Scientist: The target is a transferase from Enterobacteriaceae.
Target sequence: MLHAYEYAIVEGNCVLKHHVLIGGNAVVRGEPILLDEHVVIQGESRISGAVIIENHVELTDHAVVEAFDGDTVHVRGPKVINGEERITRTPLAGLL
Starting binder, a nanobody numbered sequentially along its chain: QVQLQESGGGLVQAGGSLRLSCAASGTTDNDYFMGWYRQAPGKQREWVAGILDRGFELYADFVKGRFTISRDNAKNTVFLQMNSLKPEDTAVYYCNRNKPNYYGGRNPWGKGTQVTVSS

The two are predicted to dock like this:
């Protein structure tokens, strides 16, 4: 099944460049988002916030890449993020 | 320890130009993404523009070709050329940097540089 069962969402300021595939039930939402050079985002994975992903990176399963509060998360491959793995720069506010 | 300092803000009339600078000290590394952000009174901080270590430039939609980001690696400095300024561009402008594959503690925001655009 190539396209009939995929409900991927892409919103915000997303720049998709070379060899980018977004499919499955993936959600990509943020500003800025740059996906470049062999990036595959599938499964029920989520990308949110200011995120840069480049150079042979695959997200699948329930993988999460998430940035908050003006931070940018930058993933430069080669890398596979799967299962329930989570990549984030979590703010430490409120830990005092 | 890397420190970032914003400069170049000021008061200009609508339609005018300013050039902001973000100088980094405490490092010679150039393998980072640099972003410009702004915060107007009563609003949340928003991304304006960014530039990757390999030179790709990214802009928020509201920029609409009026701003240009650039970097001078020899001076470890990133610039934001702002043209055709509007009163809506009035804000404190901040820079911040992020390295690939580094997910440790976030860099604190600096003091920023005030940009005020009069009608």
């Amino acid at each position: 099944m190539l396209h009939a069962y995929e409900y991927a969402i892409v919103e915000g300021n997303c720049v998709l460049k070379h060899h980018v595939l977004i499919g499955g039930n993936a959600v990509v939402r943020g500003e800025p988002i740059l996906l470049d050079e062999h990036v595959v985002i599938q499964g029920e994975s989520r990308i949110s916030g200011a995120v840069i992903i480049e150079n042979h990176v695959e997200l699948t399963d329930h993988a999460v890449v998430e940035a908050f509060d003006g931070d940018t998360v930058h993933v430069r491959g080669p890398k596979v993020i799967n299962g329930e793995e989570r990549i984030t720069r979590t703010p430490l506010a409120g830990l005092l | 320890q890397v420190q970032l300092q914003e400069s170049g803000g000021g008061l200009v009339q609508a339609g005018g130009s300013l050039r902001l600078s973000c100088a980094a000290s405490g490092t010679t590394d150039n393998d980072y993404f640099m972003g410009w952000y702004r915060q107007a009174p009563g609003k949340q901080r928003e991304w304006v523009a960014g530039i990757l270590d390999r030179g790709f430039e990214l802009y928020a939609d509201f920029v609409k070709g009026r701003f240009t980001i650039s970097r001078d690696n020899a001076k470890n400095t990133v610039f934001l050329q702002m043209n055709s300024l509007k009163p809506e561009d009035t804000a404190v402008y901040y820079c911040n940097r992020n390295k690939p594959n580094y997910y440790g503690g976030r860099n604190p925001w600096g003091k920023g540089t005030q940009v005020t655009v009069s009608s």
The structures and the binding outcomes discussed here are all computed; none of them has been measured in an experiment.

Scientist: Take the starting binder as the reference, meaning the best design so far. Is P to I at position 100, in CDR3, likely to hurt the interaction with the target?

Colleague: No, it is predicted to help, so this variant becomes the reference. P100 lies against the target's H74 and R76, and I100 keeps both neighbours. Elsewhere, the binder's L52 now reaches the target's H74, and the N98 side chain hydrogen-bonds to the backbone of the target's T72. Those additions may contribute, but the contacts at position 100 itself don't explain the gain.

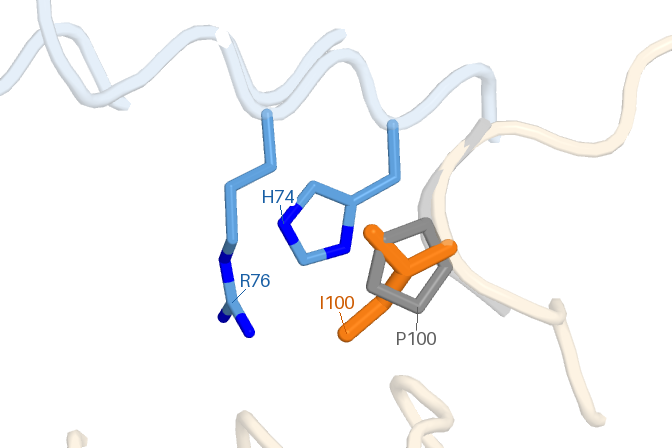
Close-up of P to I at position 100, with the old side chain in gray, the new one in orange and the target's H74 and R76 in blue. Each close-up shows one of several predicted models, with close polar atoms joined by dashes; the text follows the consensus of the predictions, so the two can differ.

Scientist: If the binder carried L to F at position 58, in CDR2, would its binding get stronger?

Colleague: No, it is predicted to weaken, and the reference stays. L58 sits against the target's V15. F58 touches V15, P32 and L34, so it gains greasy contact locally. But the binder's L52 loses H74, the backbone of Y59 loses its hydrogen bond to N13, and N98 loses its bond to T72. A likely reason is size: the larger ring may fit only by disturbing its surroundings.

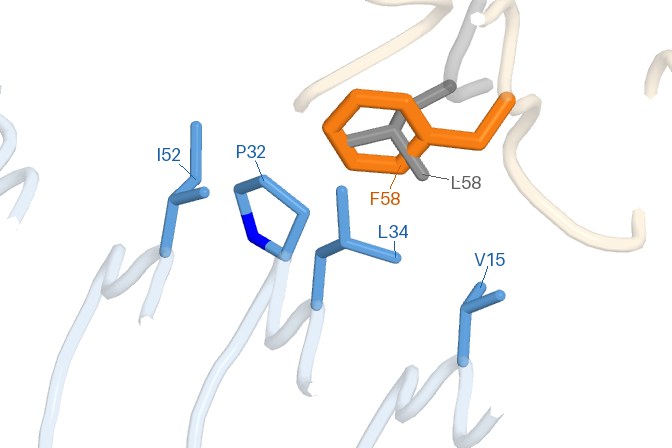
Close-up of L to F at position 58, with the target's V15, P32, L34 and I52.

Scientist: If we swap in a variant with that same L to F at position 58 plus F to A at position 56, also in CDR2, does the binder hold onto the target any differently?

Colleague: Yes, it is predicted to hold on better, and it becomes the reference. F56 rests against the target's K17 and L34, while the small A56 only comes near D36. F58 takes over that ground, lying against V15, K17, L34 and D36. Since F58 without A56 is predicted to weaken binding, the pairing seems to matter: trimming position 56 probably makes room for the ring at 58. There is a cost, as the binder's Y37 gives up its contact and side-chain hydrogen bond with G70, though it now meets P32.

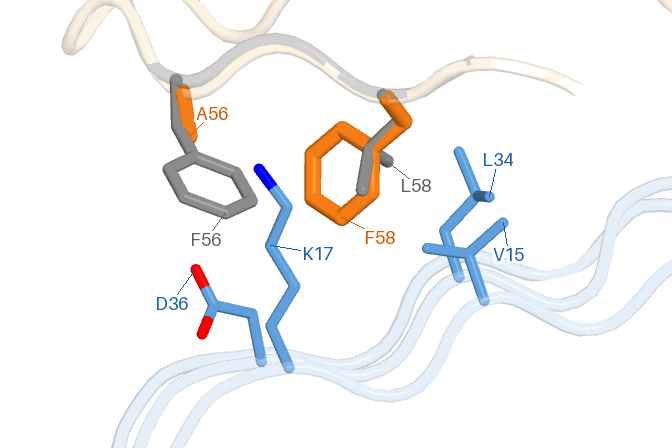
Close-up of L to F at position 58 and F to A at position 56, the old binder laid onto the new pose, with the target's V15, K17, L34 and D36.

Scientist: Next, L to V at position 52 in CDR2, together with N to F at position 107 in CDR3. Is that pair likely to hurt the interaction?

Colleague: Yes, the model expects it to hurt badly, so the reference stays. N107 holds the target at two points: its backbone hydrogen-bonds to D71 and its side chain to the backbone of T72. F107 loses both, along with its contact with D71. L52 leans on the target's E54, and the shorter V52 only comes near H74. Phenylalanine's side chain cannot hydrogen-bond as asparagine's does, which probably matters, but the pair doesn't show how the damage divides.

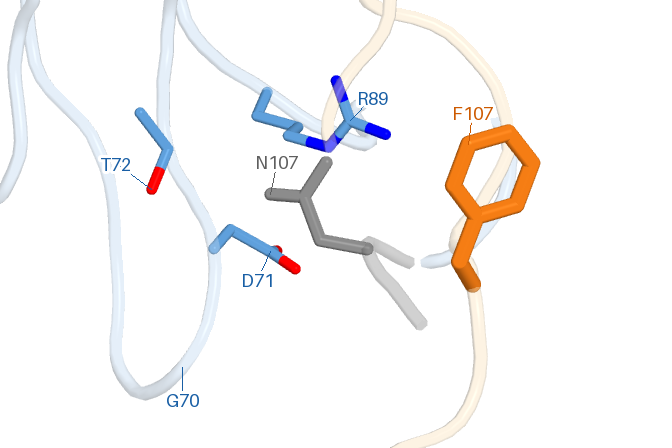
Close-up of N to F at position 107, with the target's G70, D71, T72 and R89.

Scientist: If the binder carried F to V at position 33 in CDR1 and D to W at position 53 in CDR2, would binding get stronger?

Colleague: No, it is predicted to become much weaker, and the reference stays. D53 forms a salt bridge with the target's R76; W53, which has no charge, merely comes near it. F33 lies against L34 and I52, whereas V33 meets I52 and H74. The lost charge pairing is a plausible cause, but the smaller side chain at 33 could share the blame.

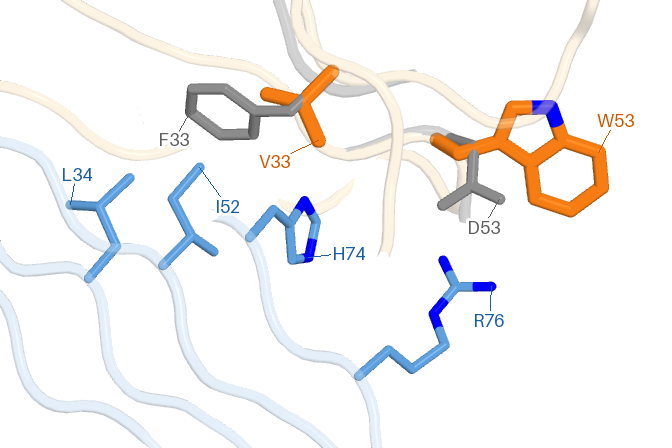
Close-up of F to V at position 33 and D to W at position 53, with the target's L34, I52, H74 and R76.

Scientist: Does the binder hold on any differently with F to Y at position 58 and R to K at position 106, in CDR3?

Colleague: Not really; binding is predicted to stay about the same, so the reference does too. Y58 keeps K17, L34 and D36 and adds a hydrogen bond to D36, but leaves V15. K106 keeps the salt bridge with D71 and loses the side-chain hydrogen bond to the backbone of D69. Both swaps preserve the main character of the residue, an aromatic ring and a positive charge, which may be why little changes.

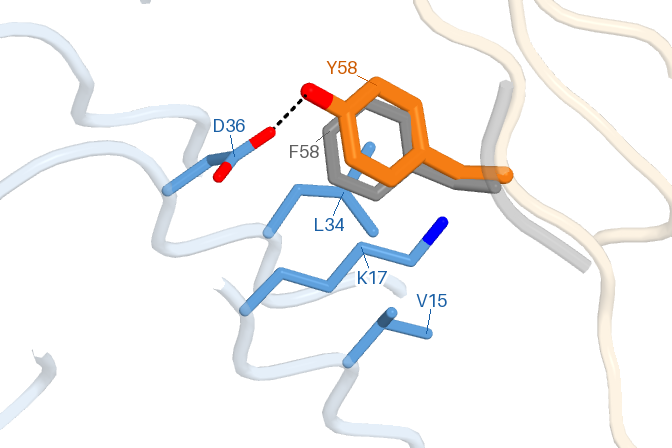
Close-up of F to Y at position 58, with the target's V15, K17, L34 and D36.

Scientist: Is R to H at position 54 in CDR2, with I to V at position 100, likely to hurt the interaction?

Colleague: No, the prediction is roughly unchanged binding, and the reference stays. R54 makes salt bridges with the target's D36 and E54, but also sits near the positive R76. H54 keeps only a hydrogen bond to E54. V100 still rests against H74 and R76. Losing the salt bridges may be partly offset by easing the repulsion from R76.

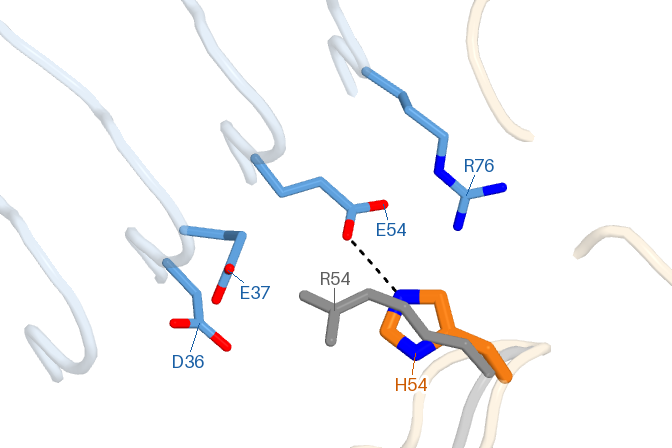
Close-up of R to H at position 54, with the target's D36, E37, E54 and R76.

Scientist: If the binder carried L to A at position 52 and A to K at position 56, would binding get stronger?

Colleague: No, it is predicted to stay about the same, and so does the reference. A52 loses L52's contact with the target's E54. K56 gains a salt bridge with D36, while the binder's R54 drops its own salt bridges with D36 and E54. One positive charge seems to stand in for another, which may be why the sum barely moves.

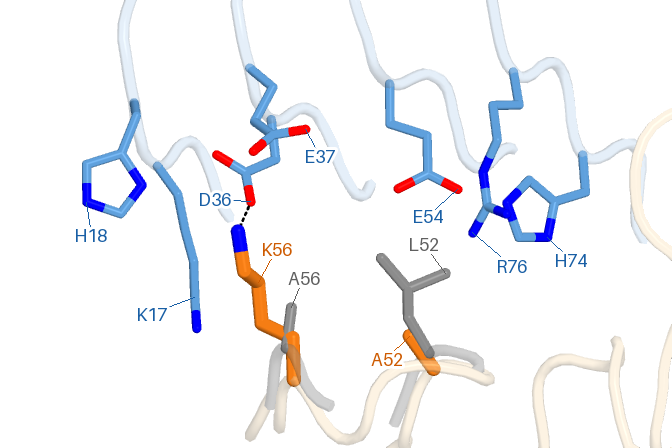
Close-up of A to K at position 56 and L to A at position 52, with the target's K17, H18, D36, E37, E54, H74 and R76.

Scientist: If we swap in N to L at position 101 and Y to W at position 103, both in CDR3, does the binder hold on any differently?

Colleague: Yes, it is predicted to lose much of its hold, so the reference stays. N101 pairs backbone to backbone with the target's H74, and its side chain hydrogen-bonds to the backbone of R76. Y103 lies against V73 and I87 and hydrogen-bonds through its side chain to the backbone of H74. L101 and W103 keep none of this. Leucine's side chain cannot hydrogen-bond, a likely part of the problem, but this pair can't separate the two positions.

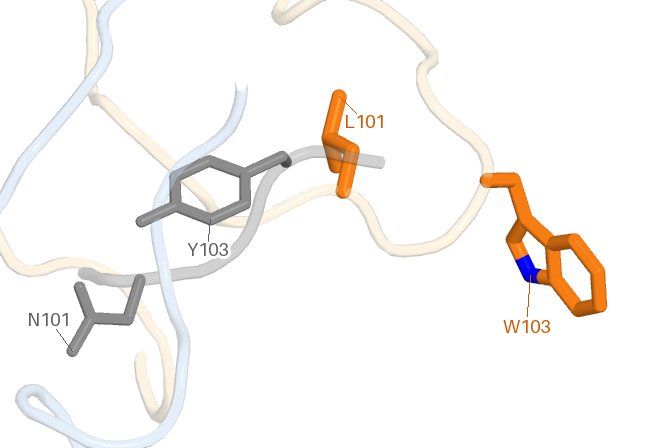
Close-up of Y to W at position 103 and N to L at position 101, the old binder laid onto the new pose, with no target residue close enough to be drawn.

Scientist: Back to position 52, now L to Y alone. Is it likely to hurt the interaction?

Colleague: Yes, it is predicted to weaken binding, and the reference stays. Y52 keeps E54, reaches H74 and hydrogen-bonds to D36. Meanwhile the binder's R54 loses its salt bridge with D36, and N98 and Y103 each lose a hydrogen bond to H74. The bulkier side chain probably gains its contacts at its neighbours' expense.

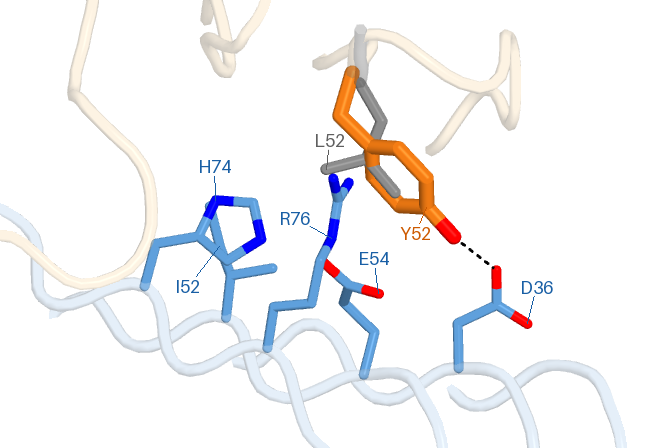
Close-up of L to Y at position 52, with the target's D36, I52, E54, H74 and R76.

Scientist: If the binder carried D to Y at position 53 and N to Y at position 101, would binding get stronger?

Colleague: No, it is predicted to be far weaker, so the reference stays. The modelled pose shifts. Y53 has no lasting contact in place of D53's salt bridge with R76, and Y101 lies against R89 instead of holding H74 and R76. Tyrosine's bulk at 101 may not fit where asparagine does, though the loss at 53 could also contribute.

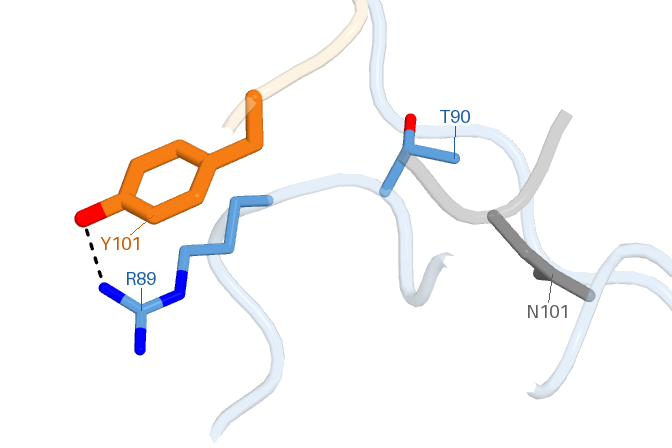
Close-up of N to Y at position 101, the old binder laid onto the new pose, with the target's R89 and T90.

Scientist: What about N to L at position 101 by itself? Does the binder hold on any differently?

Colleague: Yes, it is predicted to lose its hold by a wide margin, and the reference stays. L101 alone gives up the hydrogen bonds to H74 and R76, and the binder's N98 loses its bond to H74 as well. So this substitution is enough for a large predicted loss without any change at 103. The missing polar side chain is a likely reason.

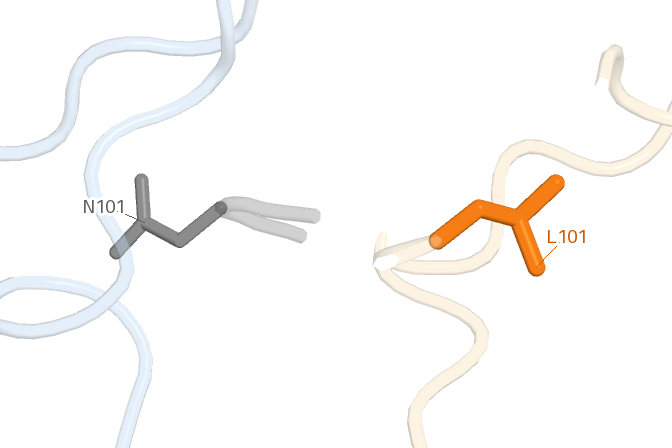
Close-up of N to L at position 101, the old binder laid onto the new pose, with no target residue close enough to be drawn.

Scientist: Is D to G at position 53, with N to M at position 107, likely to hurt the interaction?

Colleague: Yes, it is predicted to weaken binding, so the reference stays. G53 cannot form the salt bridge with R76, although the binder's D31 picks one up. M107 loses N107's hydrogen bonds to D71 and T72. Losing a charge and a polar side chain fits the result, but their shares are unknown.

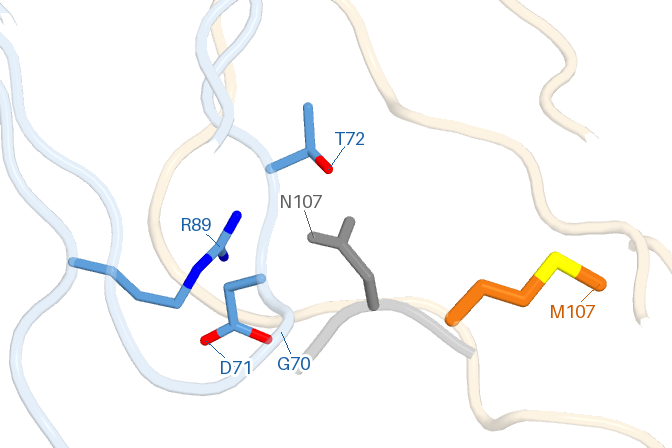
Close-up of N to M at position 107, with the target's G70, D71, T72 and R89.

Scientist: If the binder carried I to P at position 100 and N to T at position 107, would binding get stronger?

Colleague: Yes, it is predicted to get stronger, and this variant becomes the reference. T107 keeps everything N107 does: the backbone hydrogen bond to D71, the side-chain one to the backbone of T72, and the contact with D71. P100 still lies against H74 and R76. The backbone of the binder's R106 also gains a hydrogen bond to R89. Threonine is small and polar, which suits the spot, but the contacts don't show which substitution brings the gain.

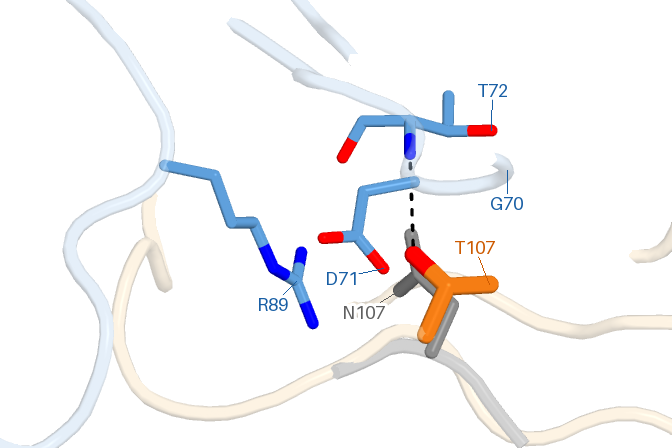
Close-up of N to T at position 107, with the target's G70, D71, T72 and R89.

Scientist: If we swap in Y to Q at position 103, does the binder hold on any differently?

Colleague: Not really; the prediction is about the same, and the reference stays. Y103 touches V73 and I87 and hydrogen-bonds to the backbones of H74 and T90. Q103 keeps I87, adds R89 and loses the rest. The contacts alone would suggest a loss, so they don't explain this result.

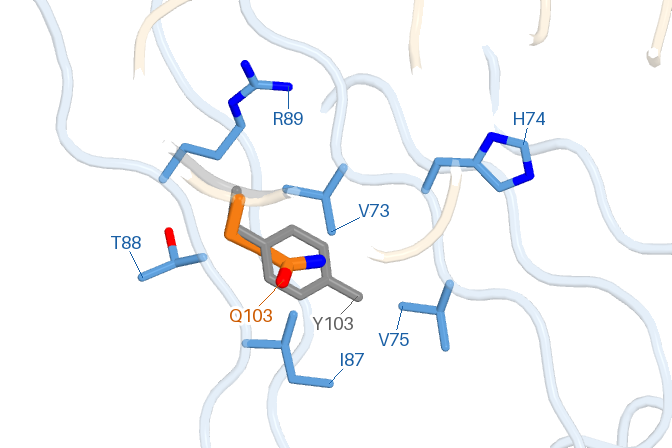
Close-up of Y to Q at position 103, with the target's V73, H74, V75, I87, T88 and R89.

Scientist: Is N to L at position 96, in CDR3, with P to Q at position 100, likely to hurt the interaction?

Colleague: No, binding is predicted to stay about the same, and the reference is unchanged. Q100 keeps H74 and R76, as P100 does. Position 96 sits at the edge of the interface: N96 only comes near T72, and L96 only near G70 and T72. With so little altered there, a small effect is unsurprising.

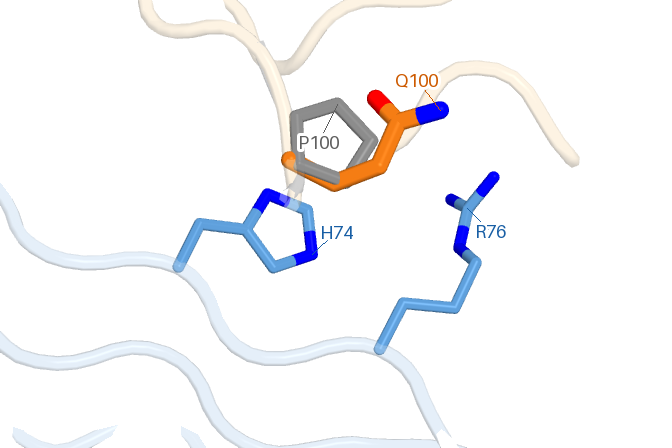
Close-up of P to Q at position 100, with the target's H74 and R76.

Scientist: Which design is the best overall, then?

Colleague: The current reference, predicted to bind far better than the starting binder. It carries A56, F58 and T107, with position 100 back to its original P.
Final binder: QVQLQESGGGLVQAGGSLRLSCAASGTTDNDYFMGWYRQAPGKQREWVAGILDRGAEFYADFVKGRFTISRDNAKNTVFLQMNSLKPEDTAVYYCNRNKPNYYGGRTPWGKGTQVTVSS

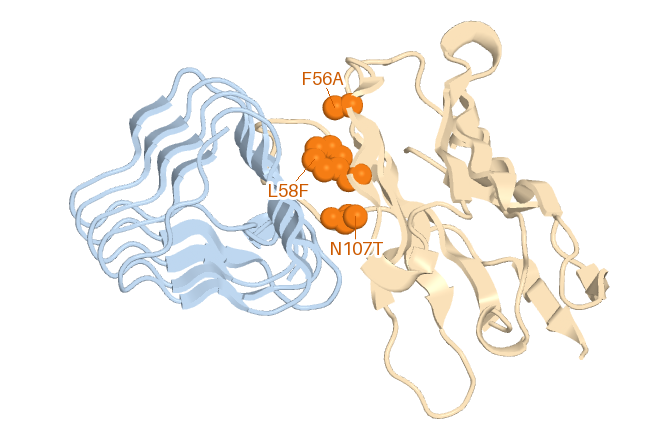
The whole final complex, target in pale blue and binder in pale orange, with the side chains that differ from the start as orange spheres.

Scientist: So what does this target want from a binder?

Colleague: The predictions favor N101 most clearly. Its hydrogen bonds to H74 and R76 anchor CDR3, and leucine there is costly even alone. At 107 they favor a small polar residue, N or T, that can bond to D71 and T72; F and M lose those bonds, though both were tried alongside other changes.

In CDR2, they favor an aromatic ring at 58 against K17, L34 and D36, with a small residue at 56 to make room. Lysine at 56 also looks tolerable, at least with A52. An acid at 53 to meet R76 looks wise, since W, Y and G all coincide with losses, but never alone. At 52, leucine is the safer choice over bulky tyrosine. Positive charge suits 106, facing D71, and R54 suits the acidic D36 and E54, though histidine may do.

Positions 100 and 103 look more forgiving: P, I, V and Q all keep the same neighbours at 100, and Q is tolerated at 103. What to avoid, then, is greasy or bulky side chains where CDR3 hydrogen-bonds to the target's backbone, and a larger ring at 58 without space beside it.